# Binder replacements against a Pseudoalteromonas acetyltransferase

Our target was a GNAT family N-acetyltransferase from Pseudoalteromonas.

Target sequence: MNVAKTPRLNFRLMDENDAELLLALDSDPQVMQYLTRGKISTMETIKTEFMPRLNRYRNVAKGWGLWQVNITASEAFIGWILIRPMGFFEQPDFSDIEIGWRFKRASWGNGYAIEAAHAVLREIIKNPEVKTISASALAANIGSIKVMEKLGLKFVKAYQHRDQYGELPAVLYSCLCDQLVQR

Starting minibinder: SELEKELAGMSLEEVKEFLKAKGLEGAEKNLQKEFSKHPEMYKEFSKKQMKQVLVLFAEAYKAQQ

Folding the sequences together gives this model.
Amino acid sequence: MNVAKTPRLNFRLMDENDAELLLALDSDPQVMQYLTRGKISTMETIKTEFMPRLNRYRNVAKGWGLWQVNITASEAFIGWILIRPMGFFEQPDFSDIEIGWRFKRASWGNGYAIEAAHAVLREIIKNPEVKTISASALAANIGSIKVMEKLGLKFVKAYQHRDQYGELPAVLYSCLCDQLVQR
Amino acid sequence: SELEKELAGMSLEEVKEFLKAKGLEGAEKNLQKEFSKHPEMYKEFSKKQMKQVLVLFAEAYKAQQ
Repeated sequence: MNVAKTPRLNFRLMDENDAELLLALDSDPQVMQYLTRGKISTMETIKTEFMPRLNRYRNVAKGWGLWQVNITASEAFIGWILIRPMGFFEQPDFSDIEIGWRFKRASWGNGYAIEAAHAVLREIIKNPEVKTISASALAANIGSIKVMEKLGLKFVKAYQHRDQYGELPAVLYSCLCDQLVQR
Repeated sequence: SELEKELAGMSLEEVKEFLKAKGLEGAEKNLQKEFSKHPEMYKEFSKKQMKQVLVLFAEAYKAQQ
């Protein structure tokens, strides 16, 4: 699967050779604030934890993985869009696609997350097996919730998110593919 | 985080009082401003969950000082 460039952005599905890009992104405590409580990543963590997980769900034909987002004019890497089935590591639902994002702090406030997410989703929803798009975030992550709303996702539920860093309130947003705002 | 550890065991109201005493009451103001825009979202949170959200707002607020 390929994702067509937008007026400002181009895309590439990331793989095991992209660890340095991931490190550059995950080295900012403000980027990591709502993911690891601000604990930044090391190259060892990226190569031993993050990359093996990426390799489990990455699928070139389906477009699952991390879509690298670059500014076309400068070739600057600014972040990624995550695509994979909801529940991939437990009970995958191939009709319900999870979307996520992580962007460098310097890129925030420019509408890049929305522009990138629209471009990637436009290709993902061409697969008729995909019925819903879902996203989740910590309840305190207002910036991500605003992106979900601008994408046309609607609040579904609140829940307690548990991971290696503890338990925190989270929200789930979702939308039927035929109700997505297309750009 | 240091705030999360210091505030463990406090109620939501005790956290609000603690933050005010430390000059961090702007965190609660920010929480109220943002969550007033999403009433159907946050009405589902217990006081314990709202405390957890407030602690995260306080960490973000302190980092901007």

Nothing here was measured at the bench: structures and outcomes alike were computed.

## E34P

We began with E34P, in the binder's third helix, where Glu34 rested against the target's Ile142. Computed binding went down sharply, and the variant could not be placed reliably. Proline lacks a backbone NH, so it probably disturbed the helix.

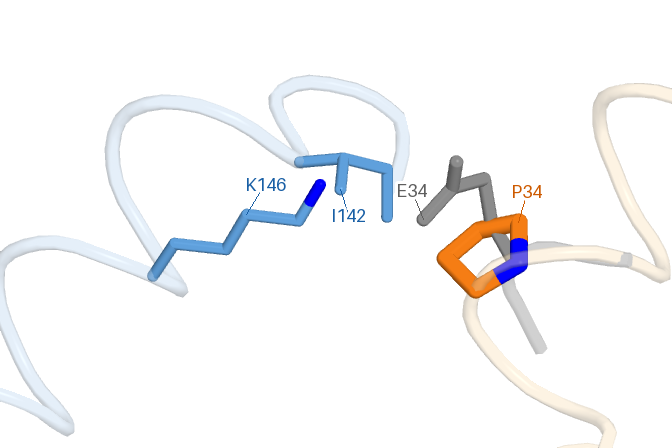
E34P overlaid on the parent's pose near target Ile142 and Lys146, with the old side chain gray, the new one orange and target residues blue. Only one of the repeated predictions is pictured each time, with dashes for its possible hydrogen bonds; only those that persist from model to model count as bonds in the text.

## Q52N

In the binder's fifth helix, Gln52 hydrogen-bonded to the target's Gln160 and Glu167 backbone, and touched Pro169. Replacing it with asparagine was predicted to destabilize the complex greatly. No trustworthy pose emerged; presumably the amide, on a chain one carbon shorter, fell short of its partners.

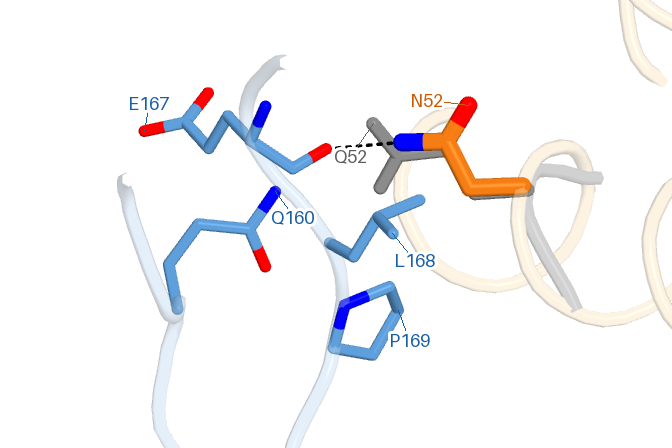
Q52N with target Gln160, Glu167, Leu168 and Pro169.

## M41F

Next came M41F, in the fourth helix, where methionine lay against target Phe155 and Val171. The result was a large predicted loss, with the binder's position uncertain. Both side chains are hydrophobic, but methionine bends, and a rigid ring may not have fitted.

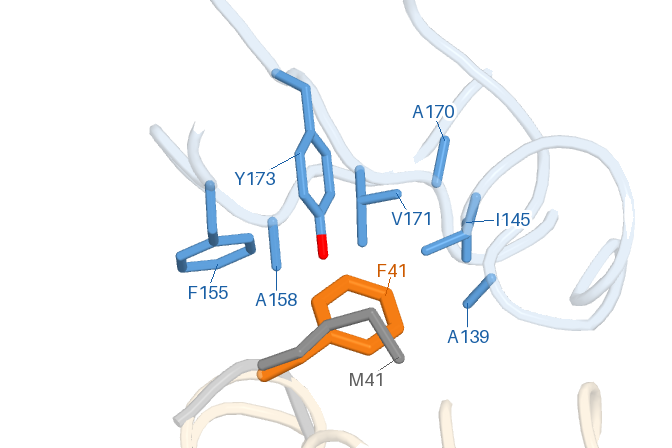
M41F superimposed on the parent's pose, near target Phe155, Val171 and Tyr173.

## E34F

What about phenylalanine in place of Glu34, the neighbor of target Ile142? The modelled interface improved, and this variant became the parent sequence.

Phe34 touched both Ile142 and Ile145, and a ring plausibly suited these hydrocarbon side chains better than a carboxylate. Elsewhere, binder Glu44 gained a hydrogen bond to the target's Ala158 backbone, and binder Lys37 no longer sat near the like charge of target Lys146. Those shifts may also have helped.

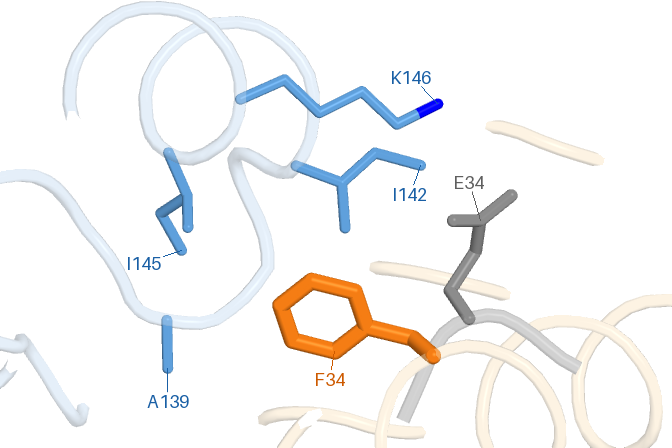
E34F beside target Ile142, Ile145 and Lys146.

## H38Y

His38, in a binder loop, leaned on target Glu149 and hydrogen-bonded to it. Tyrosine here was computed to be highly unfavorable, leaving no dependable pose. It can donate a hydrogen bond too, but its hydroxyl lies farther out and may have overshot the carboxylate.

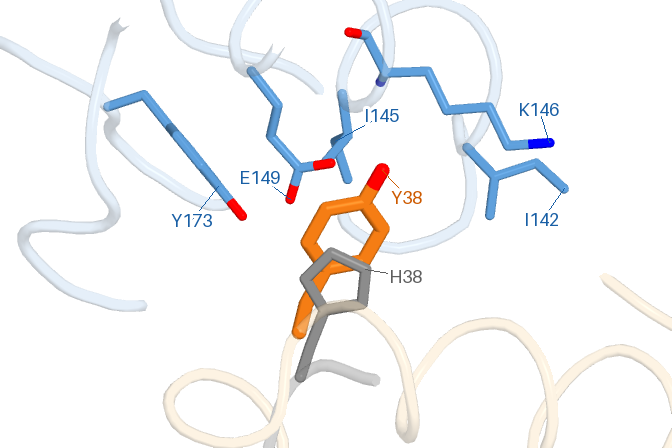
H38Y laid onto the parent's pose, near target Lys146, Glu149 and Tyr173.

## Q52A

We returned to Gln52 with alanine. The glutamine still bonded to the target's Gln160 and Glu167 backbone, and contacted Leu168 and Pro169. Computed binding fell steeply, and the placement became unreliable. Alanine favors helices but has no amide, so, taken with asparagine, it suggested that this position needed a polar group with sufficient reach.

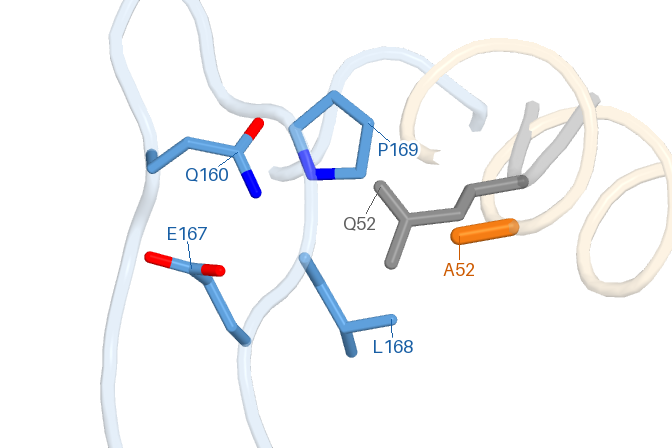
Q52A among target Gln160, Glu167, Leu168 and Pro169.

## L56Q

One turn along, L56Q replaced a leucine that nestled against target Ala140 and Leu168. This was predicted to stabilize the complex, so Gln56 joined Phe34 in the parent sequence.

Glutamine kept the same neighbors, so the contacts did not explain the gain. Perhaps the site was partly exposed and suited a polar tip on a chain long enough to touch the target.

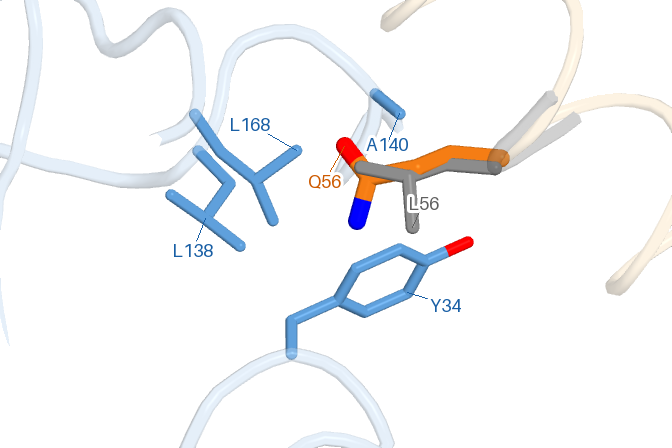
L56Q with target Tyr34, Ala140 and Leu168.

## F57Y

Next door, binder Phe57 sat against target Ala140 and Ile142, and F57Y added a hydroxyl to its ring. The modelled interface improved greatly, and we carried Tyr57 forward.

Tyrosine retained those partners and showed no new hydrogen bond. Around it, binder Phe34 reached target Lys146, binder Val53 reached target Ala139, and binder Ala60 reached target Gln33, while Glu44 lost its bond to the target backbone. The binder may have settled more snugly, though the hydroxyl's role remained unclear.

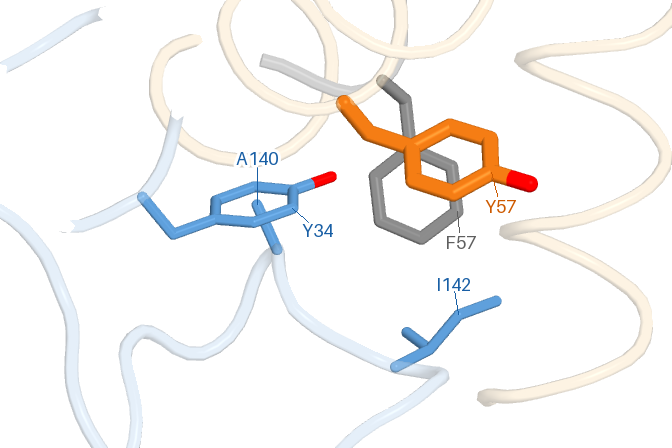
F57Y near target Tyr34, Ala140 and Ile142.

## Y57I

Then we exchanged Tyr57, on target Ala140 and Ile142, for isoleucine. A large predicted loss followed. Isoleucine touched the same residues, but the backbone of binder Ala63 lost a hydrogen bond to target Gln30. Hydrophobicity alone seemed insufficient; a short, branched side chain may have seated the helix differently.

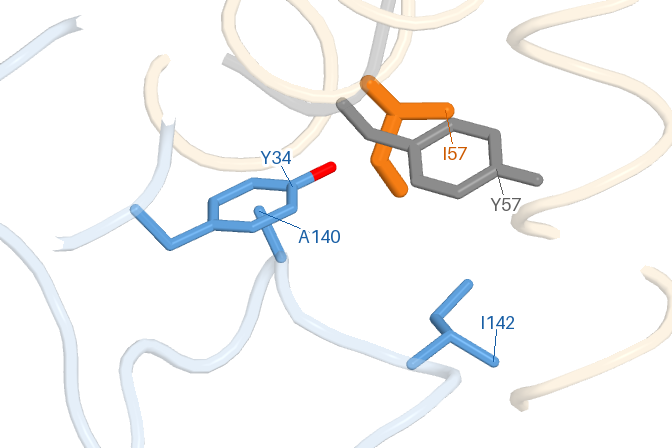
Y57I alongside target Tyr34, Ala140 and Ile142.

## Q49T

Earlier in the fifth helix, Gln49 hydrogen-bonded to target Gln160 and lay against Pro169. Threonine in its place was predicted to destabilize the complex severely, and no convincing arrangement was found. Though polar, it is short and branches next to the backbone, so it probably missed Gln160 and suited the helix poorly.

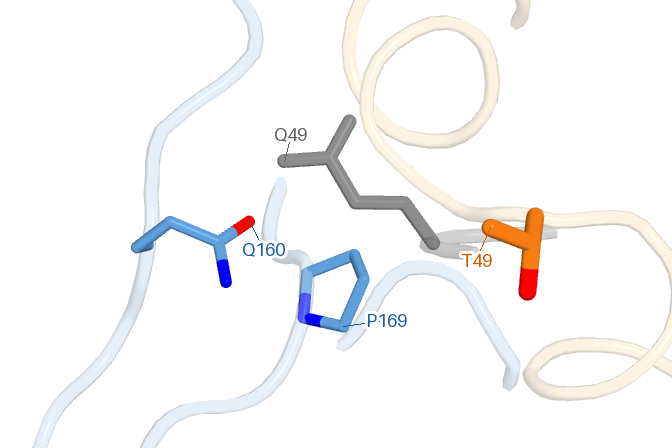
Q49T overlaid on the parent's pose, with target Gln160 and Pro169.

## A63P

A63P sat near the binder's C-terminus, where the alanine's backbone bonded to target Gln30. Computed binding went down, though less than with proline at position 34. Pro63 made no consistent contact with the target, likely because it distorted the end of the helix.

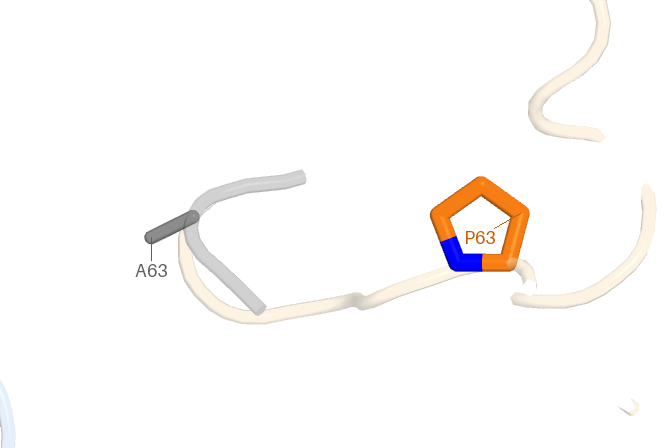
A63P, with the parent binder laid onto the new pose and no target residue close enough to draw.

## F45M

In the loop before the fifth helix, Phe45 covered target Ala139, Ala158 and Pro169. The replacement F45M was computed to be strongly unfavorable, and the binding geometry became uncertain. Those small nonpolar residues probably called for a broad ring, which slender methionine could not imitate.

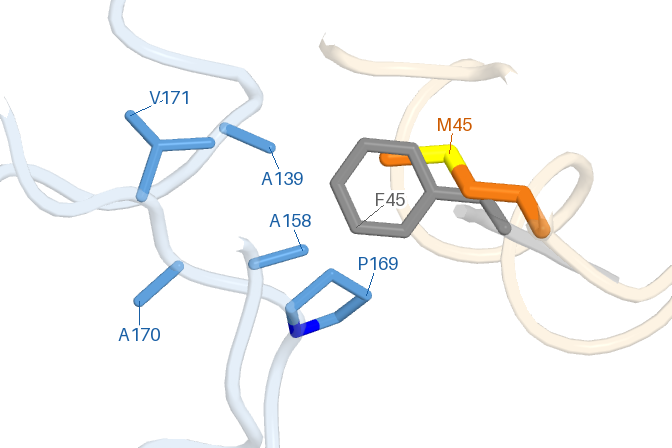
F45M on the parent's pose, near target Ala139, Ala158 and Pro169.

## Q49I

We revisited Gln49, the partner of target Gln160 and Pro169, with isoleucine. The modelled interface deteriorated badly.

Ile49 still touched Pro169 but could not bond to Gln160. Binder Glu40, Glu44 and Phe45 also lost contact with target Phe155, Ala158 and Pro169, respectively. Together with threonine, this suggested that a long, unbranched polar side chain helped hold the region in place.

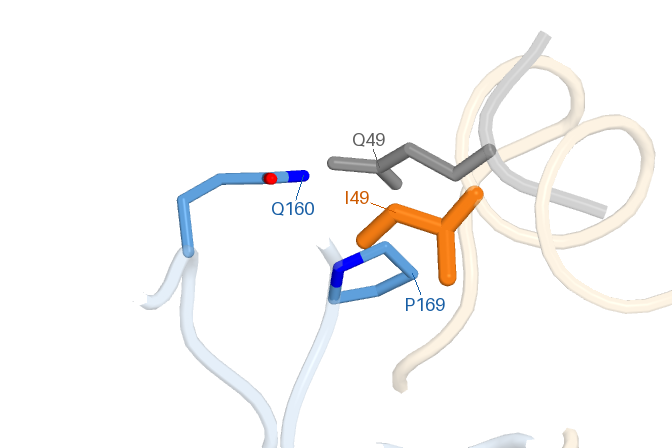
Q49I with target Gln160 and Pro169.

## Q56N

By now, binder Gln56 rested against target Tyr34 and Ala140, and we shortened it to asparagine. Computed binding dropped heavily, with no credible pose. Polarity alone therefore seemed not to explain glutamine's advantage over leucine. Asparagine's shorter reach, or its weaker preference for helices, may have been the problem.

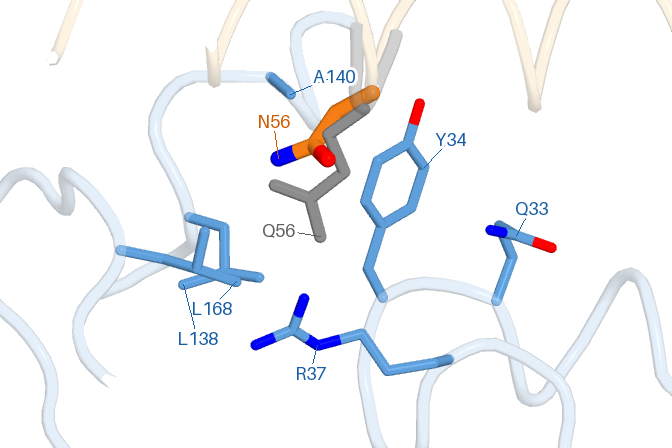
Q56N superimposed on the parent's pose, near target Tyr34, Ala140 and Leu168.

## Y57Q

With Y57Q, glutamine took the place of the ring lying on target Ala140 and Ile142. This gave a predicted loss, milder than isoleucine's, and the parent sequence stood.

Gln57 hydrogen-bonded to target Tyr34 but gave up both nonpolar contacts. The new bond apparently compensated only in part. Across this position's variants, a ring with a polar tip seemed the best match.

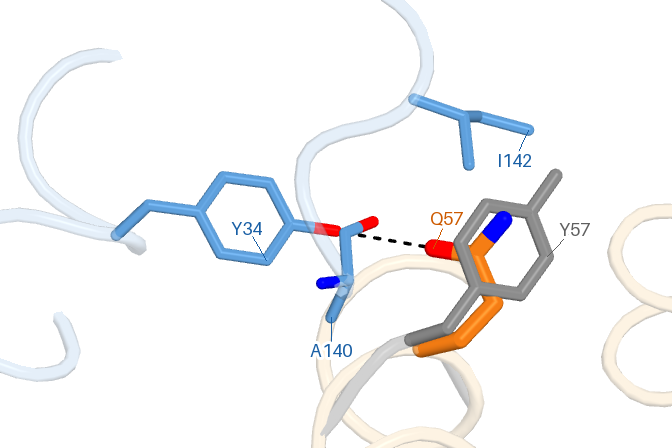
Y57Q beside target Tyr34, Ala140 and Ile142.

## What this target wants

The best design combined E34F, L56Q and F57Y. It was predicted to bind far better than the starting design, with a confidently modelled interface.

Final sequence: SELEKELAGMSLEEVKEFLKAKGLEGAEKNLQKFFSKHPEMYKEFSKKQMKQVLVQYAEAYKAQQ

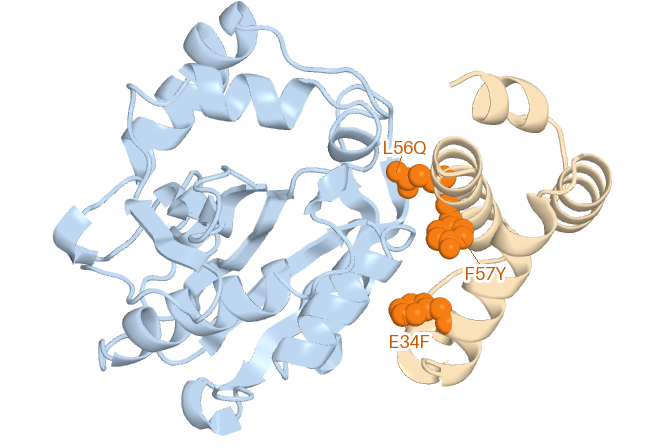
The final complex, with the target pale blue, the binder pale orange and the changed side chains as orange spheres.

So what should we take home? The predictions favored rings over the target's nonpolar surface: binder Phe34 on Ile142 and Ile145, binder Tyr57 on Ala140 and Ile142, and binder Phe45 on Ala139, Ala158 and Pro169. Against target Phe155, Val171 and Tyr173, however, they preferred flexible methionine to phenylalanine at position 41.

They also favored polar side chains of the proper length: binder His38 for target Glu149, Gln49 for target Gln160, and Gln52 for the target's Glu167 backbone. At position 56, against target Tyr34 and Ala140, glutamine outdid both leucine and asparagine. Binder Glu4's salt bridge to target Arg37 and binder Val53's nonpolar contacts persisted, but were never tested.

Finally, the predictions argued against shortening those glutamines, putting branched residues at 49 or 57, enlarging His38, removing the rings at 45 or 57, and placing proline at helical positions 34 or 63.